# Reading a nanobody interface, one swap at a time

How does a binder grip a surface that is greasy in one place and charged right beside it? Our target, an RNA-binding S4 domain-containing protein from Acidaminococcus fermentans, offers aromatic and aliphatic side chains among acids, bases and exposed backbone. Covering the first group releases water favorably, while covering the rest costs energy unless each finds a new partner.

Target sequence: MSIGAAPVSASFAALNDIPPREERVKEIKTTVPSLRLDVVAAAGYGVSRTRMSDEIAADKIKVNWQGAKNSSQPIKAGDIISMRGRGRVEVCEIIGQTKKGRISILLKRFI

Starting nanobody: EVQLVESGGGLVQAGGSLRLSCAASGSYSTYFLSRWYRQAPGKQRELVASIYSNGRIEYVDSVKGRFTISRDNAENTLYLQMNSLKPEDTAVYYCWDVDKRRSGREYWGQGTQVTVSS

Predicted starting complex, target first:
Amino acid sequence: MSIGAAPVSASFAALNDIPPREERVKEIKTTVPSLRLDVVAAAGYGVSRTRMSDEIAADKIKVNWQGAKNSSQPIKAGDIISMRGRGRVEVCEIIGQTKKGRISILLKRFI
Amino acid sequence: EVQLVESGGGLVQAGGSLRLSCAASGSYSTYFLSRWYRQAPGKQRELVASIYSNGRIEYVDSVKGRFTISRDNAENTLYLQMNSLKPEDTAVYYCWDVDKRRSGREYWGQGTQVTVSS
Repeated sequence: MSIGAAPVSASFAALNDIPPREERVKEIKTTVPSLRLDVVAAAGYGVSRTRMSDEIAADKIKVNWQGAKNSSQPIKAGDIISMRGRGRVEVCEIIGQTKKGRISILLKRFI
Repeated sequence: EVQLVESGGGLVQAGGSLRLSCAASGSYSTYFLSRWYRQAPGKQRELVASIYSNGRIEYVDSVKGRFTISRDNAENTLYLQMNSLKPEDTAVYYCWDVDKRRSGREYWGQGTQVTVSS
């Protein structure tokens, strides 16, 4: 987060009293060849790795509310990925490796 | 509504300690990720420490071993224990939190001044 006028958002505190709607969440249990941002995000959003690399290059992807560094940025359990206009993907768990060396992961896609 | 209010700042001599608190108020308590940031005079705001909902913790190198971030979810309060304070730790400290619900709305505290005299 670059320098902003924190805490200027405090003027909107009254608007936060409205209870939020129940979340729509899709669980995704899958395997990926590596824990690169482009790979994990592509799995979470259901798009090709090449498409995801393009979105990263276009600055449409954040990890943990920070702009993505590059397509190969390592992803860890607990990371939250967001794509402009497409919602969030939470990396819930890095489950383990398969015999073939792929990595089993659990993701939640917030719709 | 959710409001974040920091406390615990003040003037302390180098080598001393302070404990910052950030109380969240409102109709609910949730988070994906909580952070402390700081902004020194004439500098950009910088990340100090993060605590994730799964318990993962990260620090900027300059505070590792001296600062400890923690969260009491029952009291909806974020803490920063600051030990072995140095004059270069002088800054306004801000807490930052995000709602775990699908909005992902960011909330900032108003800041609390920490001044470390040599």

Structures and outcomes alike are computed rather than measured, so they may be mistaken. Numbering runs sequentially along each chain, with no antibody scheme. Every swap is made in the binder and compared with the incumbent, the best design so far.

## Contacts from the three binding loops

Binder K100, in CDR3, only grazes target F110. True or false: K100R would favor binding?

Result: False; it is predicted to disfavor binding. The arginine gains a salt bridge with target E90, but binder R56 now sits near the like charge of target K76. That repulsion may outweigh the gain.

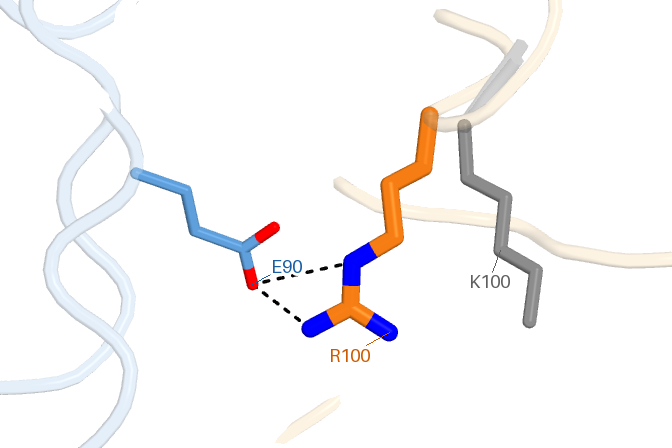
Close-up of K100R and target E90, with the old side chain gray, the new one orange and target residues blue. Each close-up shows one of several predicted models, with close polar atoms joined by dashes; some don't hold up in repeat predictions, and the text doesn't count them.

Binder R35, in CDR1, hydrogen-bonds to the backbone of target N64. How does R35K look for binding?

Result: Very poor; predicted binding deteriorates sharply, and no reliable pose emerges. Lysine keeps the charge, so arginine's reach and flat array of hydrogen-bond donors are probably what count.

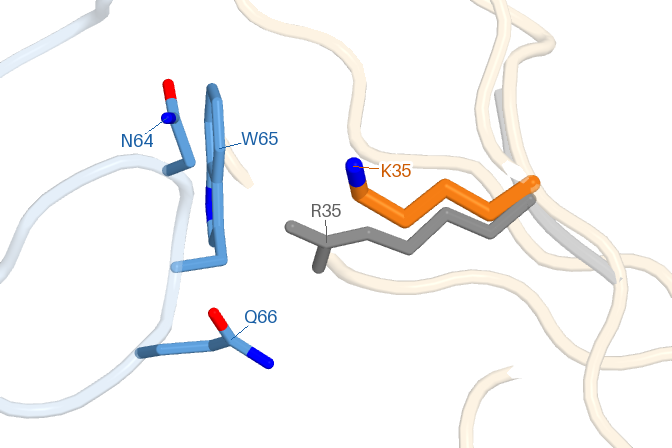
R35K overlaid on the incumbent's pose, with target N64, W65 and Q66.

In CDR2, binder R56 lies against target K76, hydrogen-bonds to the backbone of A77 and forms a salt bridge with D79. Is the binder improved by R56K?

Result: It appears not; predicted binding worsens greatly, and the complex cannot be placed with confidence. Lysine's single amine may be unable to serve a backbone carbonyl and a carboxylate at once.

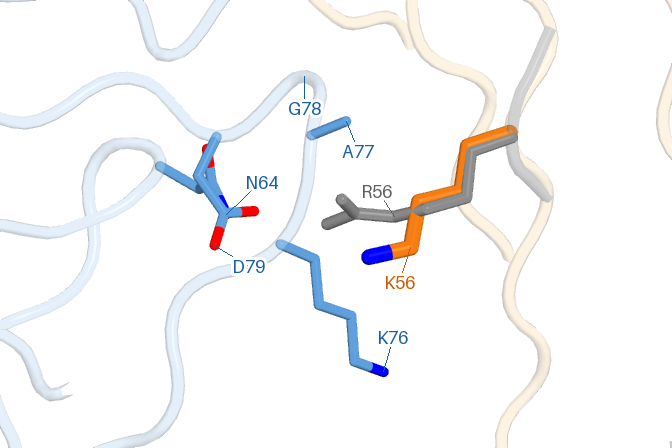
R56K overlaid on the incumbent's pose, with target K76, A77 and D79.

Binder Y52, also in CDR2, rests on target N64 and hydrogen-bonds to it. What is the binding consequence of Y52H?

Result: Greatly reduced predicted binding, with no dependable pose. Histidine's ring is smaller and more polar, and presumably covers this spot less well.

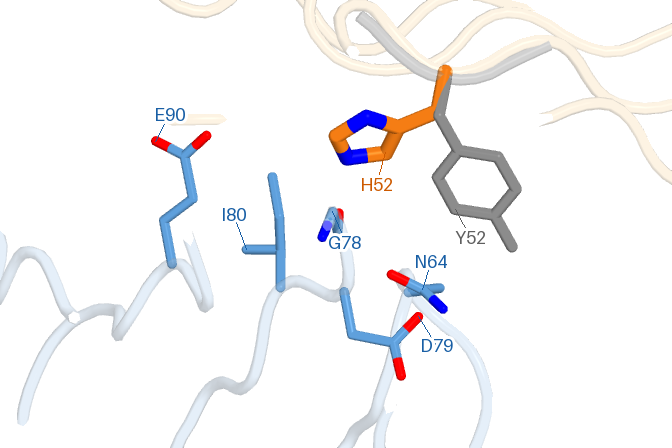
Y52H overlaid on the incumbent's pose, with target N64, G78 and D79.

Binder F32, in CDR1, nestles against target W65, I80 and F110. Does the F32K variant retain less affinity than the incumbent?

Result: Yes, it is expected to retain far less, and its docking is uncertain. A flexible, charged chain is likely a bad substitute for a ring among these hydrophobic neighbors.

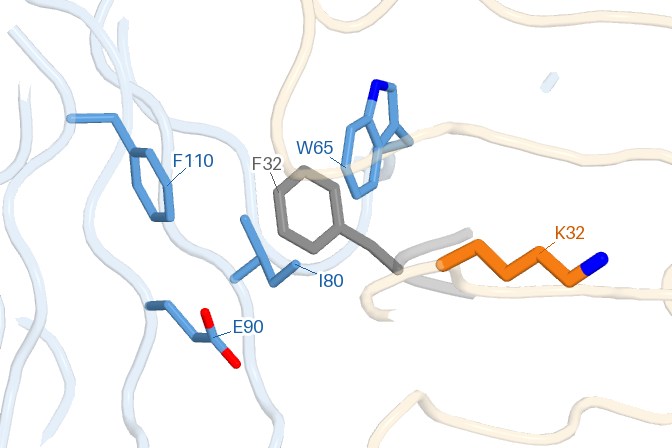
F32K overlaid on the incumbent's pose, with target W65, I80 and F110.

Back to binder R35 and its bond to the target's N64 backbone. Can we order R35H without worrying about losing binding?

Result: No, predicted binding drops steeply, leaving no trustworthy pose. Histidine can donate a hydrogen bond, but it is probably too short to deliver this one.

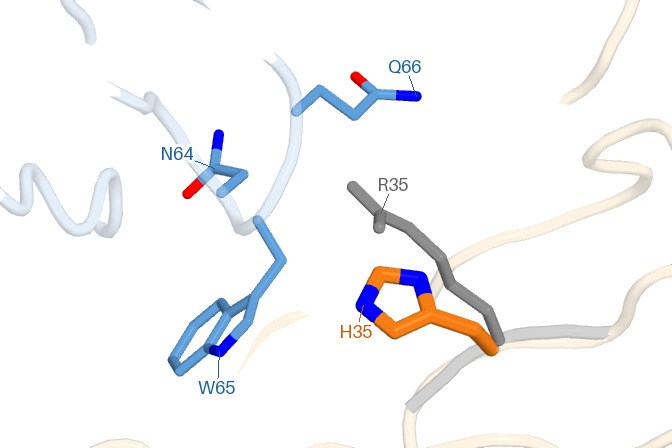
R35H overlaid on the incumbent's pose, with target N64, W65 and Q66.

## CDR1 and CDR3, around target P20 and W65

Binder Y28, in CDR1, brushes target N16 and P20. True or false: Y28M would favor binding?

Result: True; predicted binding improves, and this design becomes the incumbent. The pose shifts, and the methionine makes no lasting contact with the target. Removing the ring may let the binder settle differently, but the contacts do not explain the gain.

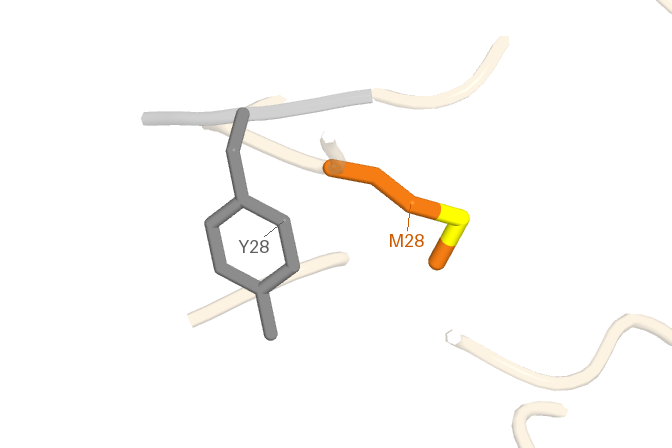
Y28M with the old binder laid onto the new pose, and no target residue near enough to draw.

Binder R35 donates its hydrogen bond to the backbone of target N64. How does reversing the charge with R35E look?

Result: Very poor; modelled binding falls a long way, with no convincing arrangement of the two proteins. Glutamate normally has no hydrogen to offer a backbone carbonyl, which plausibly breaks the link.

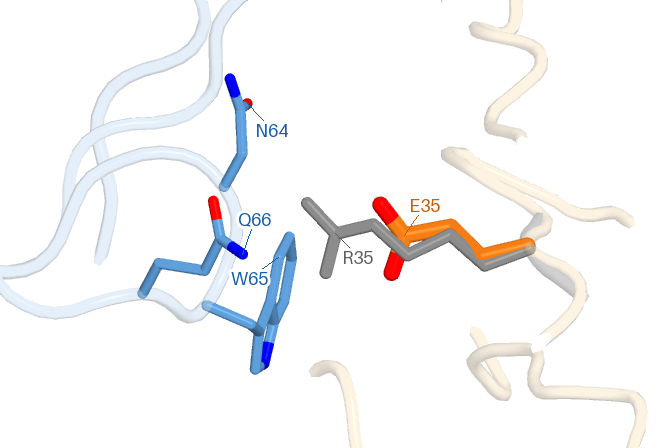
R35E overlaid on the incumbent's pose, with target N64, W65 and Q66.

Binder V98, in CDR3, leans on target W65. Is the binder improved by V98M?

Result: It appears not; predicted binding is much worse, and the pose is unresolved. Both side chains are hydrophobic, so shape is the likely issue: methionine may crowd a space that suits compact valine.

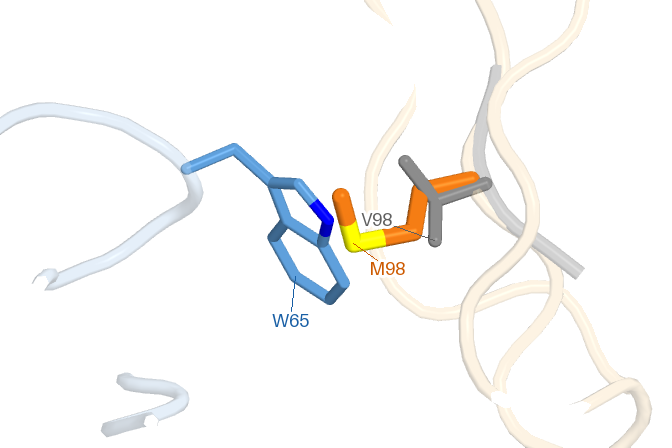
V98M overlaid on the incumbent's pose, with target W65.

In the incumbent, CDR3 residue R101 only skims target R21 and E23. What does R101K do to binding?

Result: Predicted binding is essentially unaltered, and the incumbent stays. The lysine lies on target P20, and its backbone hydrogen-bonds to that of R21. Binder R102 also gains contact with target P20 and a bond to the I18 backbone. These additions bring no clear benefit, perhaps because this edge is flexible and exposed.

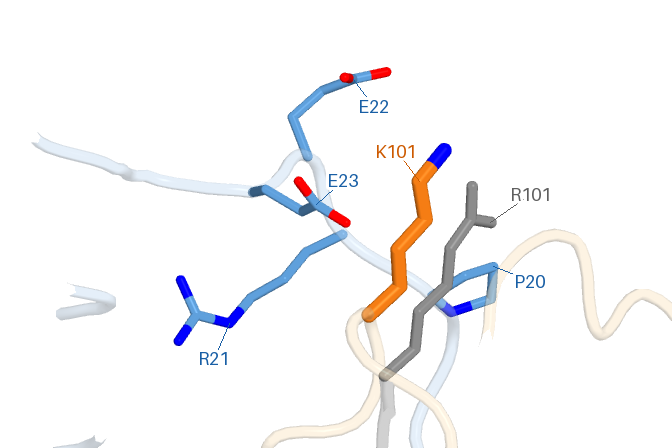
R101K beside target P20, R21, E22 and E23.

Binder L33, in CDR1, sits against target N64. Does the L33Y variant retain less affinity than the incumbent?

Result: Yes, far less is predicted, and no credible pose is found. Tyrosine is longer and more rigid than leucine, and there may be no room for it here.

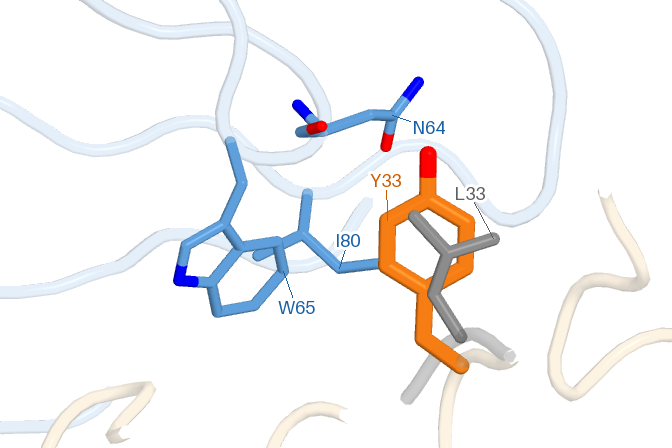
L33Y overlaid on the incumbent's pose, with target N64, W65 and I80.

## The surface around target N64 and I80

Recall that binder Y52 both covers target N64 and hydrogen-bonds to it. Can we order Y52F without worrying about losing binding?

Result: Yes, binding is predicted to improve, and Y52F joins Y28M in the incumbent. The hydrogen bond is gone, but the ring now contacts target G78 as well as N64. The hydroxyl seems dispensable, with the six-membered ring doing the useful work.

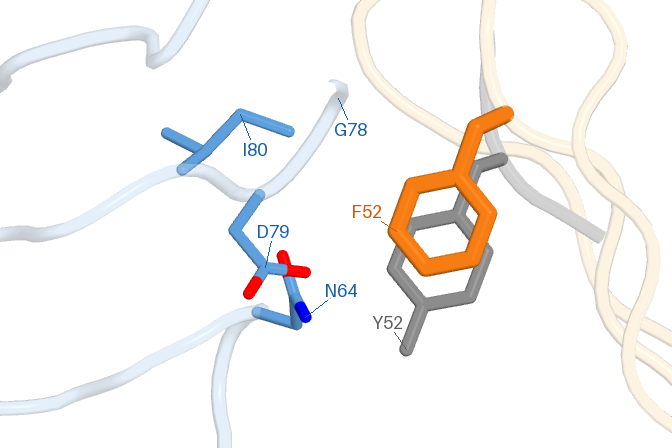
Y52F beside target N64, G78, D79 and I80.

Binder F32 still lies against target W65, I80 and F110. True or false: F32W would favor binding?

Result: True; computed binding improves, and F32W is carried forward. Tryptophan keeps all three contacts, reaches target R88 and hydrogen-bonds to E90, while binder K100 settles onto target F110. The indole probably suits a hydrophobic patch with a polar rim, since it offers both a broad face and an NH donor.

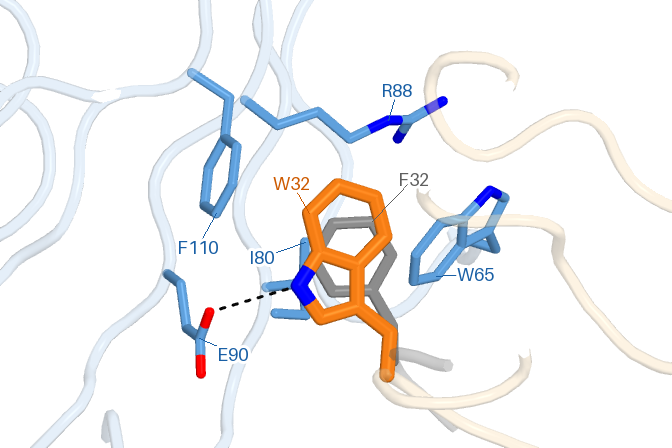
F32W among target W65, I80, R88, E90 and F110.

Binder F52 now covers target N64 and G78. How does F52R look for binding?

Result: Very poor; predicted binding deteriorates severely, and the binder has no well-defined placement. Although target D79 is nearby, a long, charged chain apparently cannot replace the ring's packing.

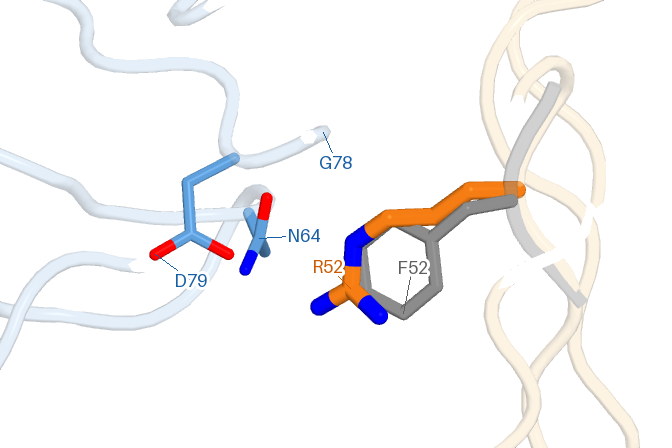
F52R overlaid on the incumbent's pose, with target N64, G78 and D79.

In this incumbent, binder R35 presses on target N64 as well as bonding to its backbone. Is the binder improved by R35D?

Result: It appears not; predicted binding worsens greatly, again without a secure pose. Aspartate lacks both the length and the donors. Together with lysine, histidine and glutamate, it points to a need for arginine itself.

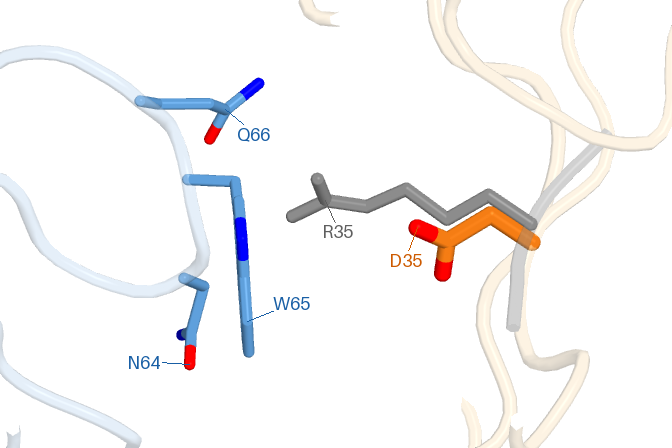
R35D overlaid on the incumbent's pose, with target N64, W65 and Q66.

Consider again binder F52, lying over target N64 and G78. What is the binding consequence of F52S?

Result: Much reduced predicted binding. Serine holds no stable target contact, and binder E58 loses its salt bridge with target K76. Binder R105 now touches target L15 and bonds to its backbone, while binder E1 approaches the like charge of target D17. Losing the ring seems to unsettle the wider interface.

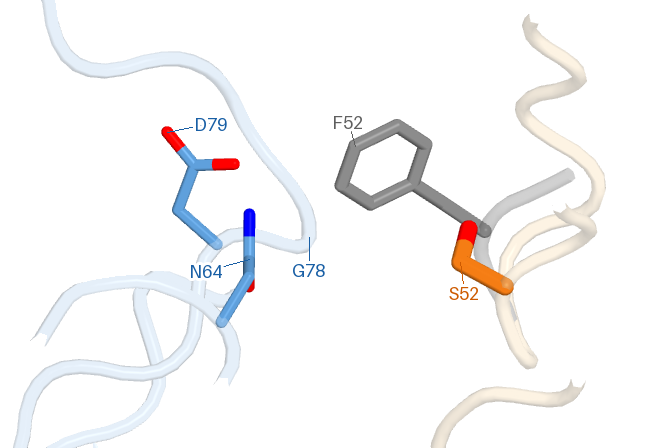
F52S with target N64, G78 and D79.

## Small polar side chains in CDR3 and CDR2

Binder S103, in CDR3, hydrogen-bonds to target R21 and, through its own backbone, to target R88. Does S103A retain less affinity than the incumbent?

Result: No, it is predicted to retain about the same, and the incumbent stands. The R21 bond disappears, but the backbone bond to R88 survives. The hydroxyl evidently adds little.

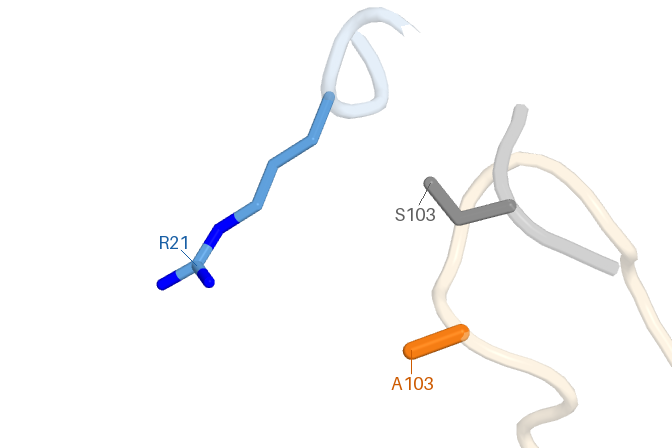
S103A beside target R21.

Binder N54, in CDR2, hydrogen-bonds to the backbone of target A77. Can we order N54D without worrying about losing binding?

Result: No, binding is expected to drop sharply. Aspartate makes only glancing contact with target A77 and G78. Binder F52 loses its contact with G78, and binder R56 sits near the like charge of target K76. Trading the amide donor for a negative charge probably loosens the loop's hold.

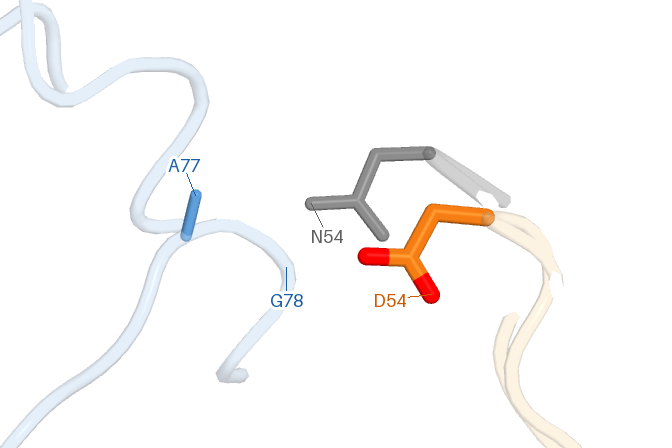
N54D beside target A77 and G78.

## What this target wants

The best design is Y28M/F32W/Y52F, with a confidently modelled interface and far better predicted binding than the start.

Final nanobody: EVQLVESGGGLVQAGGSLRLSCAASGSMSTYWLSRWYRQAPGKQRELVASIFSNGRIEYVDSVKGRFTISRDNAENTLYLQMNSLKPEDTAVYYCWDVDKRRSGREYWGQGTQVTVSS

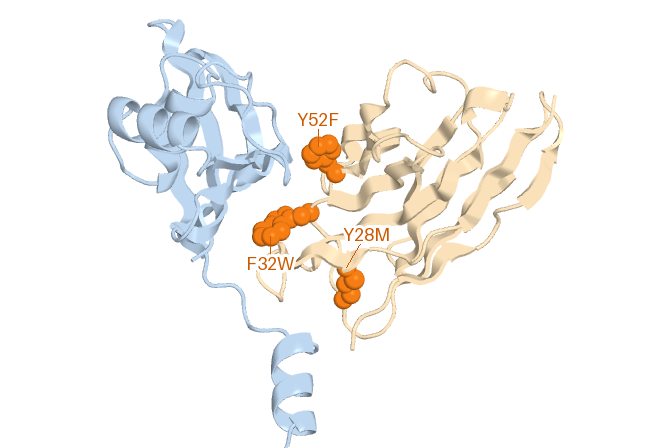
The whole final complex, with the target pale blue, the binder pale orange and the changed side chains as orange spheres.

The predictions favor an aromatic core. Binder position 32 does best with tryptophan, spanning target W65, I80 and F110 and bonding to E90. Position 52 does best with phenylalanine over target N64 and G78. Beside them, the modest side chains of binder L33 and V98 are preferred to the larger ones tried. Binder W96 and E106 also contact target W65, and E58 pairs with target K76, though these three go untested.

They also favor precise hydrogen-bond donors aimed at the target's backbone: binder R35 at N64, and binder N54 and R56 at A77, with R56 also pairing with target D79. The periphery is more forgiving, accepting lysine at binder position 101 and alanine at 103, and preferring methionine to tyrosine at 28.

What the predictions disfavor is charged or small polar side chains in place of the core rings, extra bulk at binder positions 33 and 98, and acids in place of the donors. Even exchanges of lysine and arginine are costly at 35, 56 and 100, so keeping a charge is no guarantee of keeping its contribution.